The target, the type II nicking enzyme V.NmeAIP from Neisseria meningitidis: MTDIFTTSKRSFVMLKIHSKETKPEVLVRKFLFFQGFRYRKNDKRYVGKPDIVLSKYKTVVFIHGCFWYGHSCNKGHIPKSNTDFWLEKITKNCERDIKNETELEKIGFKVIVVWECELKNKAICRERLNRLVREIKDAV

The starting binder, a nanobody: QLQLVESGGGLVQAGGSMRLSCAASGTFDIISAGWHRQAPGKQRELVAKIRADFTGYDDSVKGRFTISRDNTKNTVYLQMNSLKVEDTAVYYCAASTNYGRPYDYWGQGTQVTVSS

Folding the sequences together gives this model.
Amino acid sequence: MTDIFTTSKRSFVMLKIHSKETKPEVLVRKFLFFQGFRYRKNDKRYVGKPDIVLSKYKTVVFIHGCFWYGHSCNKGHIPKSNTDFWLEKITKNCERDIKNETELEKIGFKVIVVWECELKNKAICRERLNRLVREIKDAV
Amino acid sequence: QLQLVESGGGLVQAGGSMRLSCAASGTFDIISAGWHRQAPGKQRELVAKIRADFTGYDDSVKGRFTISRDNTKNTVYLQMNSLKVEDTAVYYCAASTNYGRPYDYWGQGTQVTVSS
């Protein structure tokens, strides 16, 4: 099965998964499924409702929107109008995020964040998703 | 590309206070930083995290420990008040240049010993 996925074939599969209509979380989930991972999605038993929970690896994955979490990329730019309003919204998200991470780490989970901007460009997306596989398999 | 050096550890009596410092050098911006500790015979455990001005604490230290940072000095601090013998451990500073990853960079640790 894996022998039929050459570099060119794997690039074609990434192209079909990486479409402009595909939600970031669906893209990541499909990739992990193709890599042979078993996971639960949106598991409410865990704080923050992680987009992906890989119990075998004690790992959760969140897919974050760059704007809403104030990412340093160009998509994290705060609008010039109503700057205080948007800063407050982003501040509350970041505050909740670090508390959720702390709680998940306390119960032994590894927390990985994948940014939307990392998934937009096909080459960057491939590199990020390959790194995600390594991050999931790495011991804590 | 990033080096972390802890300082400020030592011997203190129970009920006392101590401030740990973690100086960072290198070319990368720290996105997240934290303090972990490892007591003899135990696994390393998270004590506190900071990202920008947002903090998270282990329940055993809430209200007693405060994590902070000074970006002008590239330094992260852990103020430890009302110290208990159970806080005796090697304390490690850790940092990540990526949001939401386990820490990529670790210091060598500083011993904190709380005597009764």
């Amino acid at each position: 099965m894996t022998d039929i996925f050459t570099t060119s074939k794997r690039s074609f599969v990434m192209l079909k998964i990486h479409s402009k209509e595909t939600k970031p979380e669906v893209l990541v989930r499909k990739f992990l499924f193709f890599q042979g991972f078993r996971y639960r999605k949106n598991d409410k038993r865990y704080v923050g409702k992680p987009d992906i929970v890989l119990s075998k690896y004690k790992t959760v994955v969140f897919i974050h929107g760059c704007f809403w979490y104030g990412h340093s990329c160009n998509k994290g730019h705060i609008p010039k109008s109503n700057t205080d309003f948007w800063l407050e919204k982003i501040t509350k998200n970041c505050e909740r995020d670090i508390k959720n991470e702390t709680e998940l780490e306390k119960i032994g989970f590894k927390v990985i964040v994948v940014w939307e901007c990392e998934l937009k460009n096909k080459a960057i997306c491939r590199e990020r998703l390959n790194r995600l596989v390594r991050e999931i398999k790495d011991a804590v | 590309q990033l080096q972390l050096v802890e300082s400020g550890g030592g011997l203190v009596q129970a009920g006392g206070s101590m401030r740990l410092s973690c100086a960072a050098s290198g070319t990368f911006d720290i996105i997240s930083a934290g303090w972990h500790r490892q007591a003899p015979g135990k696994q390393r455990e998270l004590v506190a995290k900071i990202r920008a001005d947002f903090t998270g604490y282990d329940d055993s230290v809430k209200g007693r420990f405060t994590i902070s940072r000074d970006n002008t000095k590239n330094t992260v601090y852990l103020q430890m008040n009302s110290l208990k013998v159970e806080d005796t451990a090697v304390y490690y500073c850790a940092a990540s240049t990526n949001y939401g990853r386990p820490y990529d960079y670790w210091g060598q640790g500083t011993q904190v010993t709380v005597s009764s």

The site combined a helical stretch of the target, from T91 to K106 and including acidic D97, E101 and E105, with the strand residues K110, V111, V113 and W115. From the binder's CDR2 loop, K49 and R51 formed salt bridges with those acids, and F54 lay against the helix. From CDR3, Y99 rested on target V113 and W115. Numbering here is sequential along each chain and follows no antibody scheme. Every structure and effect described came from computational prediction, and none was measured. Each round was compared with the parent sequence, meaning the best design up to that point.

Carrying F28S+R101T, the nanobody was predicted to bind more strongly than the starting design, and it became the parent sequence. In CDR3, R101 had paired with target E135 but also sat near the like charge of target R131. T101 instead lay against target E105 and hydrogen-bonded to the backbone of target V111, while binder G100 lost its backbone bond to target V113. Relief of repulsion and a new hold on the strand plausibly helped, although F28S, which made no steady contact from CDR1, was not tested separately.

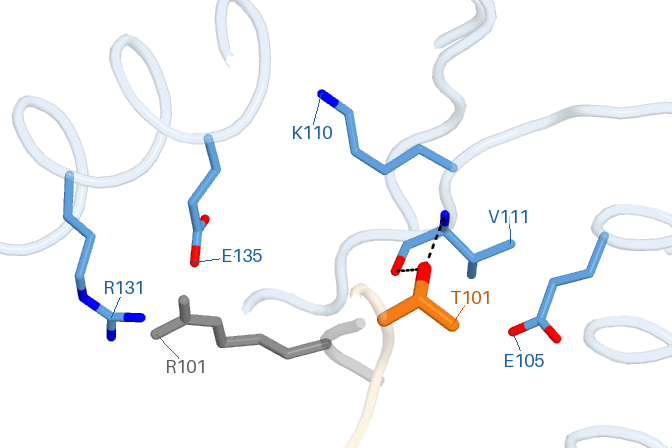
R101T is shown with target E105, V111, R131 and E135, with the old side chain gray, the new one orange and target residues blue. Here and below, any dashes link polar atoms that lie close in one sampled model; the text counts only contacts that most of the models share.

T55A+P102V versus the parent sequence gave a large predicted advantage to the parent. Binder V102 kept proline's contact with target K110 and added I112, while position 55 in CDR2 still only grazed the helix. The pose shifted, however, and despite new contacts elsewhere, binder F54 lost target T91 and E95, and Y99 lost target V113. That loss of aromatic packing may have outweighed the gains.

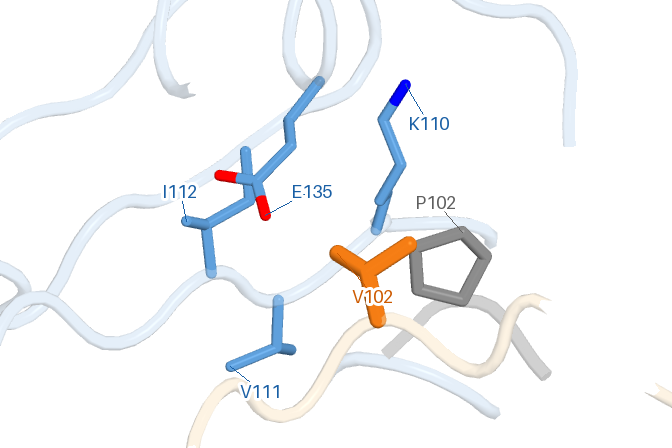
P102V is shown with target K110, V111, I112 and E135.

The takeaway for F54Y+G56A was that predicted binding deteriorated sharply. In the parent's CDR2, F54 had covered target T91, C94, E95 and I98, and G56 had brushed I98 and T102. The variant could not be placed reliably on the target, so no contacts explained why an added hydroxyl and methyl group cost so much.

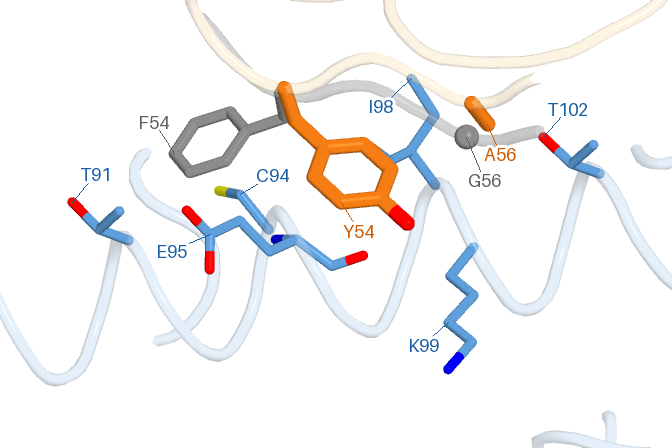
F54Y+G56A is shown with target T91, C94, E95, I98, K99 and T102.

For R51L+F54Q+Y99R+G100L, the computed verdict was strongly detrimental, and no dependable pose emerged. The changes removed the binder's charge facing target D97 and E101, took aromatic rings off both helix and strand, and put a bulky side chain in place of glycine. Any of these could have been responsible.

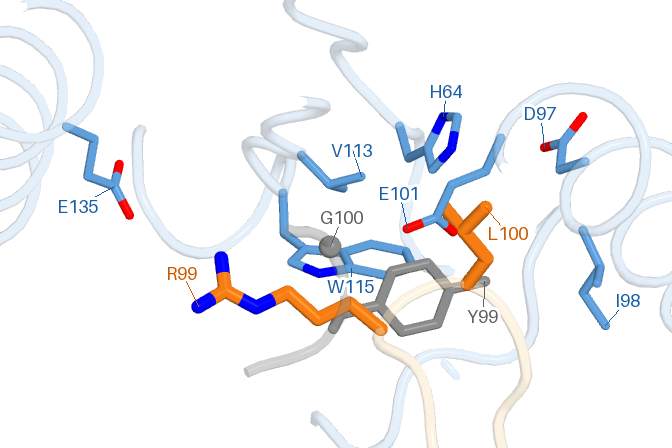
Y99R+G100L is shown with target D97, E101, V113 and W115.

The A52S+D53E+T97A+Y99R variant, modelled with the target, seemed a weaker binder than the parent sequence. Binder positions 52, 53 and 97 had no steady contacts before or after. R99 still lay on target V113 and W115 and added salt bridges to D97 and E101. Binder T101, though, lost its hydrogen bonds to target V111 and bonded to E105, while G100 regained its bond to target V113. The extra charge pairs apparently did not make up for the altered hold on the strand.

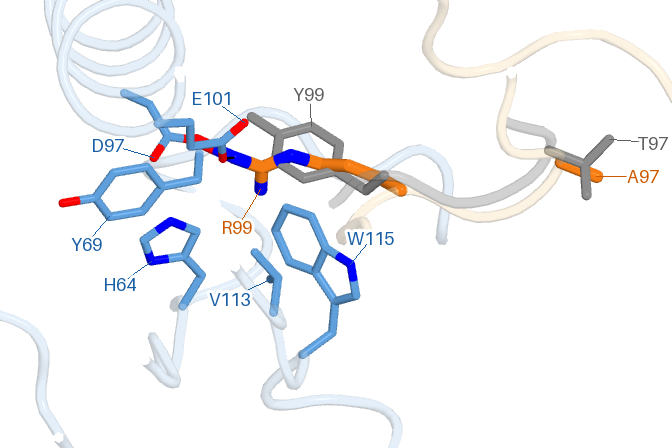
Y99R+T97A is shown with target D97, E101, V113 and W115.

Carrying R51Y+D58W+G100Y+Y103R, the nanobody was expected to bind far more weakly than the parent sequence. Binder R51 had paired with target D97 and E101, D58 had rested against target K106, and G100 and Y103 had made only glancing contacts. The new pose was too uncertain to interpret, but exchanging well-matched charges for large rings was one possible cause.

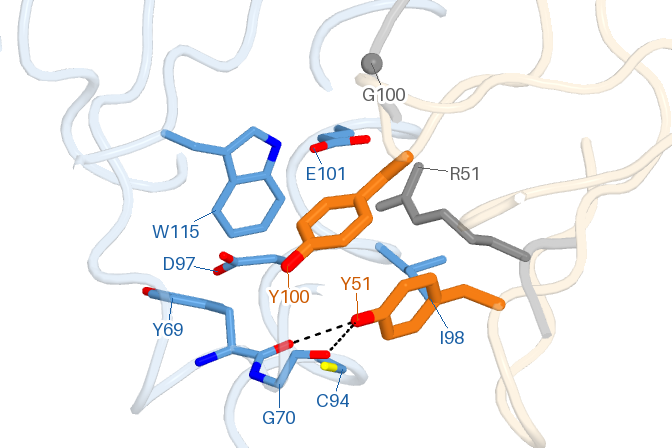
R51Y+G100Y is shown with target C94, D97, I98, E101 and W115.

T55A+G56A versus the parent sequence was a tie in predicted binding, and the parent was kept. Binder A55 skimmed target I98 as threonine had. A56 settled against target I98, K99 and T102, where glycine had made little contact. A methyl group evidently fitted there, though the pair brought no net gain.

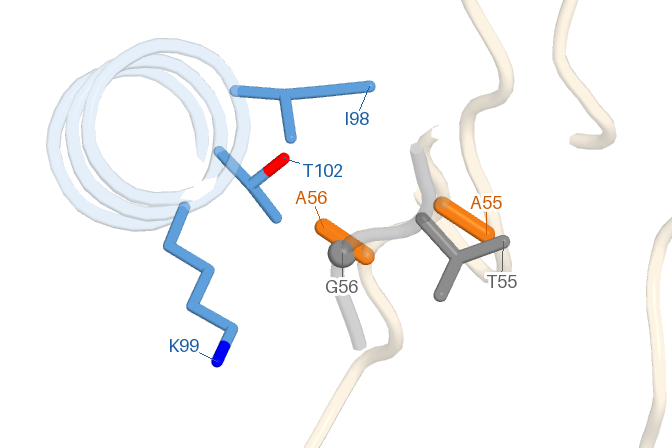
G56A+T55A is shown with target I98, K99 and T102.

The takeaway for F54S+T101A was a steep fall in predicted binding, with no trustworthy pose. Serine was probably too small and polar to replace the binder's ring over target T91, C94, E95 and I98. Alanine could in principle have kept the backbone pairing with target V111, but lacked threonine's hydroxyl and some of its packing surface. The two effects could not be separated.

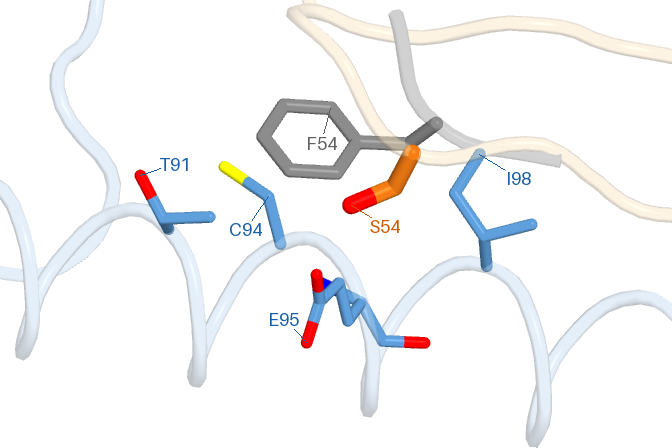
F54S is shown with target T91, C94, E95 and I98.

For I31N+Y99T, the computed verdict was detrimental. N31 gave CDR1 a new hydrogen bond to target S72, but the short T99 scarcely reached target W115 and no longer covered V113. Binder R51 also lost its salt bridge to target E101, F54 its contact with E95, and T101 its backbone pairing with V111. New hydrogen bonds from T101 to target E101 and E105 seemingly did not compensate.

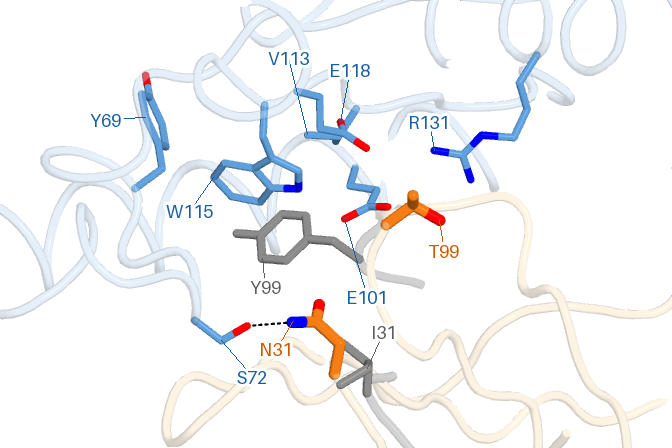
Y99T+I31N is shown with target S72, V113, W115, E118 and R131.

The G100S+Y103L variant, modelled in the complex, appeared to be a much weaker binder than the parent sequence. Both CDR3 positions had touched the target only lightly, and afterwards S100 still did so while L103 had no steady contact. Their neighbours lost more: Y99 left target V113, and T101 lost its packing on target E105 and its backbone pairing with V111. Glycine may have allowed a loop shape that seated those neighbours well.

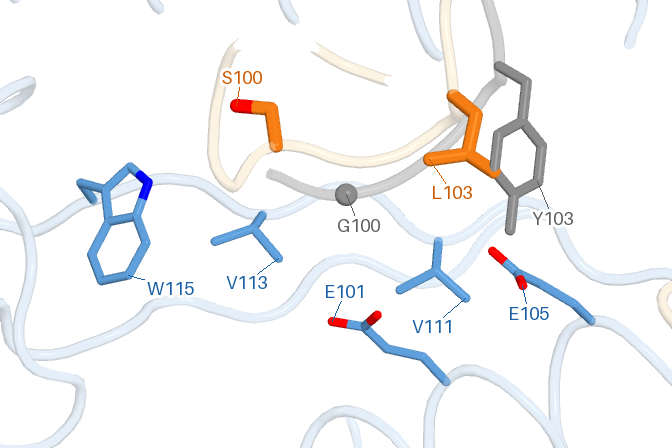
G100S+Y103L is shown with target E101, E105, V111, V113 and W115.

Carrying F54Y+T55A+G56A+Y99P, the nanobody was predicted to bind far more weakly than the parent sequence, and its placement was unresolved. Alongside three changes facing the helix, proline removed the ring that had covered target V113 and W115. It may also have constrained the CDR3 backbone unfavourably.

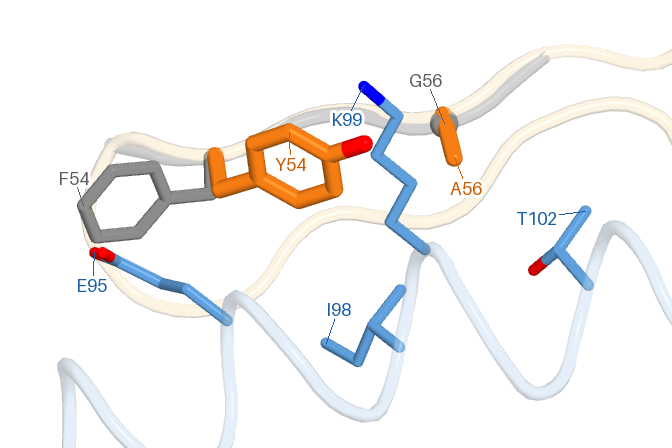
F54Y+G56A is shown with target E95, I98, K99 and T102, with the old binder laid onto the new pose.

F54Y+G56A+T97A+Y103W versus the parent sequence gave the predicted advantage to the variant, which became the new parent. Binder Y54 kept all of phenylalanine's helix contacts, and A56 fitted against target I98, K99 and T102. In CDR3, A97 made no steady contact and W103 only brushed target E105, like the residues they replaced. Since F54Y+G56A had fared badly without them, one or both CDR3 changes seemed to matter, in a way the contacts did not explain.

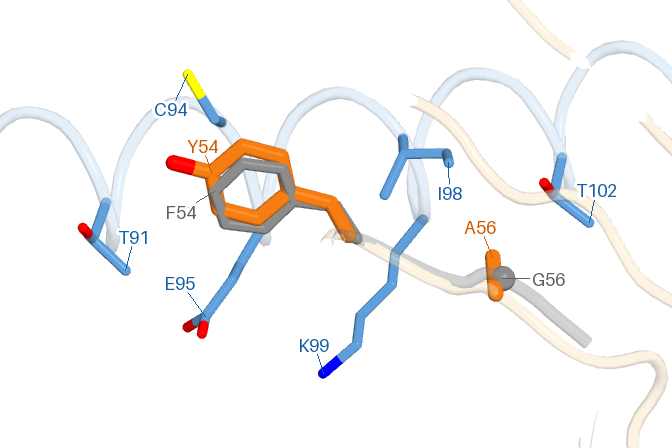
F54Y+G56A is shown with target T91, C94, E95, I98, K99 and T102.

The takeaway for Y54F+Y99T+G100S+P102V was that predicted binding deteriorated greatly. Binder Y99 had hydrogen-bonded to target D97 and covered V113 and W115, whereas T99 kept only W115 and bonded to E118. On the helix, binder position 54 lost target I98 and A56 lost K99. V102 stayed on target K110, and S100 made only light contacts. Thinner packing on both helix and strand was a likely cause.

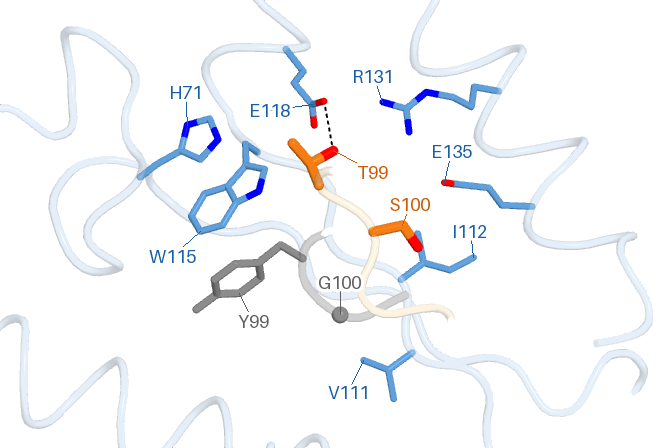
Y99T+G100S is shown with target V111, I112, W115, E118 and E135.

For A52D+P102V, the computed verdict was beneficial, and both changes were kept. Binder D52, like alanine, had no steady contact, and V102 lay against target K110 as proline had. Elsewhere, framework L46 gained packing on target E105, and T101 on target V111. Replacing the rigid proline may have let CDR3 settle closer, but P102V had also appeared in two losing variants and could not be credited alone.

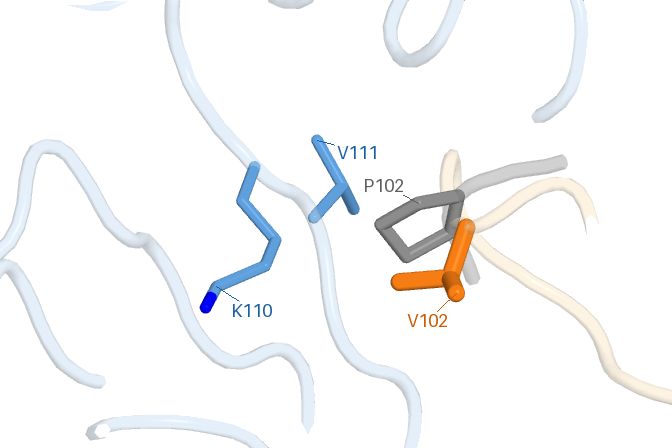
P102V is shown with target K110 and V111.

That round produced the best design, F28S+A52D+F54Y+G56A+T97A+R101T+P102V+Y103W, which was predicted to bind far better than the start, with a confidently modelled interface: QLQLVESGGGLVQAGGSMRLSCAASGTSDIISAGWHRQAPGKQRELVAKIRDDYTAYDDSVKGRFTISRDNTKNTVYLQMNSLKVEDTAVYYCAASANYGTVWDYWGQGTQVTVSS

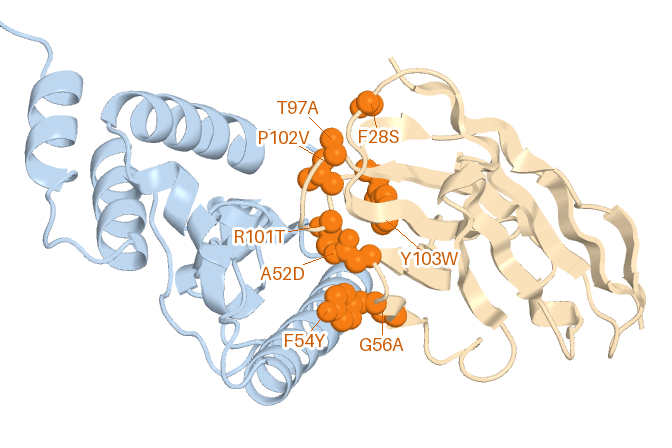
The final complex is shown with the target pale blue, the binder pale orange and side chains that differ from the start as orange spheres.

Along the target's helix, the predictions favoured a binder with complementary charges: K49 and R51 facing the acidic patch at D97 and E101, and D58 facing K106. They also favoured an aromatic ring at binder position 54 over target T91, C94, E95 and I98, a small residue at 56, and L46 against target T102 and E105. Along the strand, they favoured binder Y99 on target V113 and W115, glycine at 100, and threonine at 101 hydrogen-bonded to the backbone of target V111. Binder V102 on target K110 and W103, finally hydrogen-bonded to target E105, completed the interface.

The predictions argued against removing the binder's charge at 51, losing the rings at 54 or 99, or enlarging G100, and new polar contacts did not rescue variants that lost the backbone pairing with target V111. Because every round combined changes, these preferences were inferred from combinations, and the same change could fare quite differently with different partners.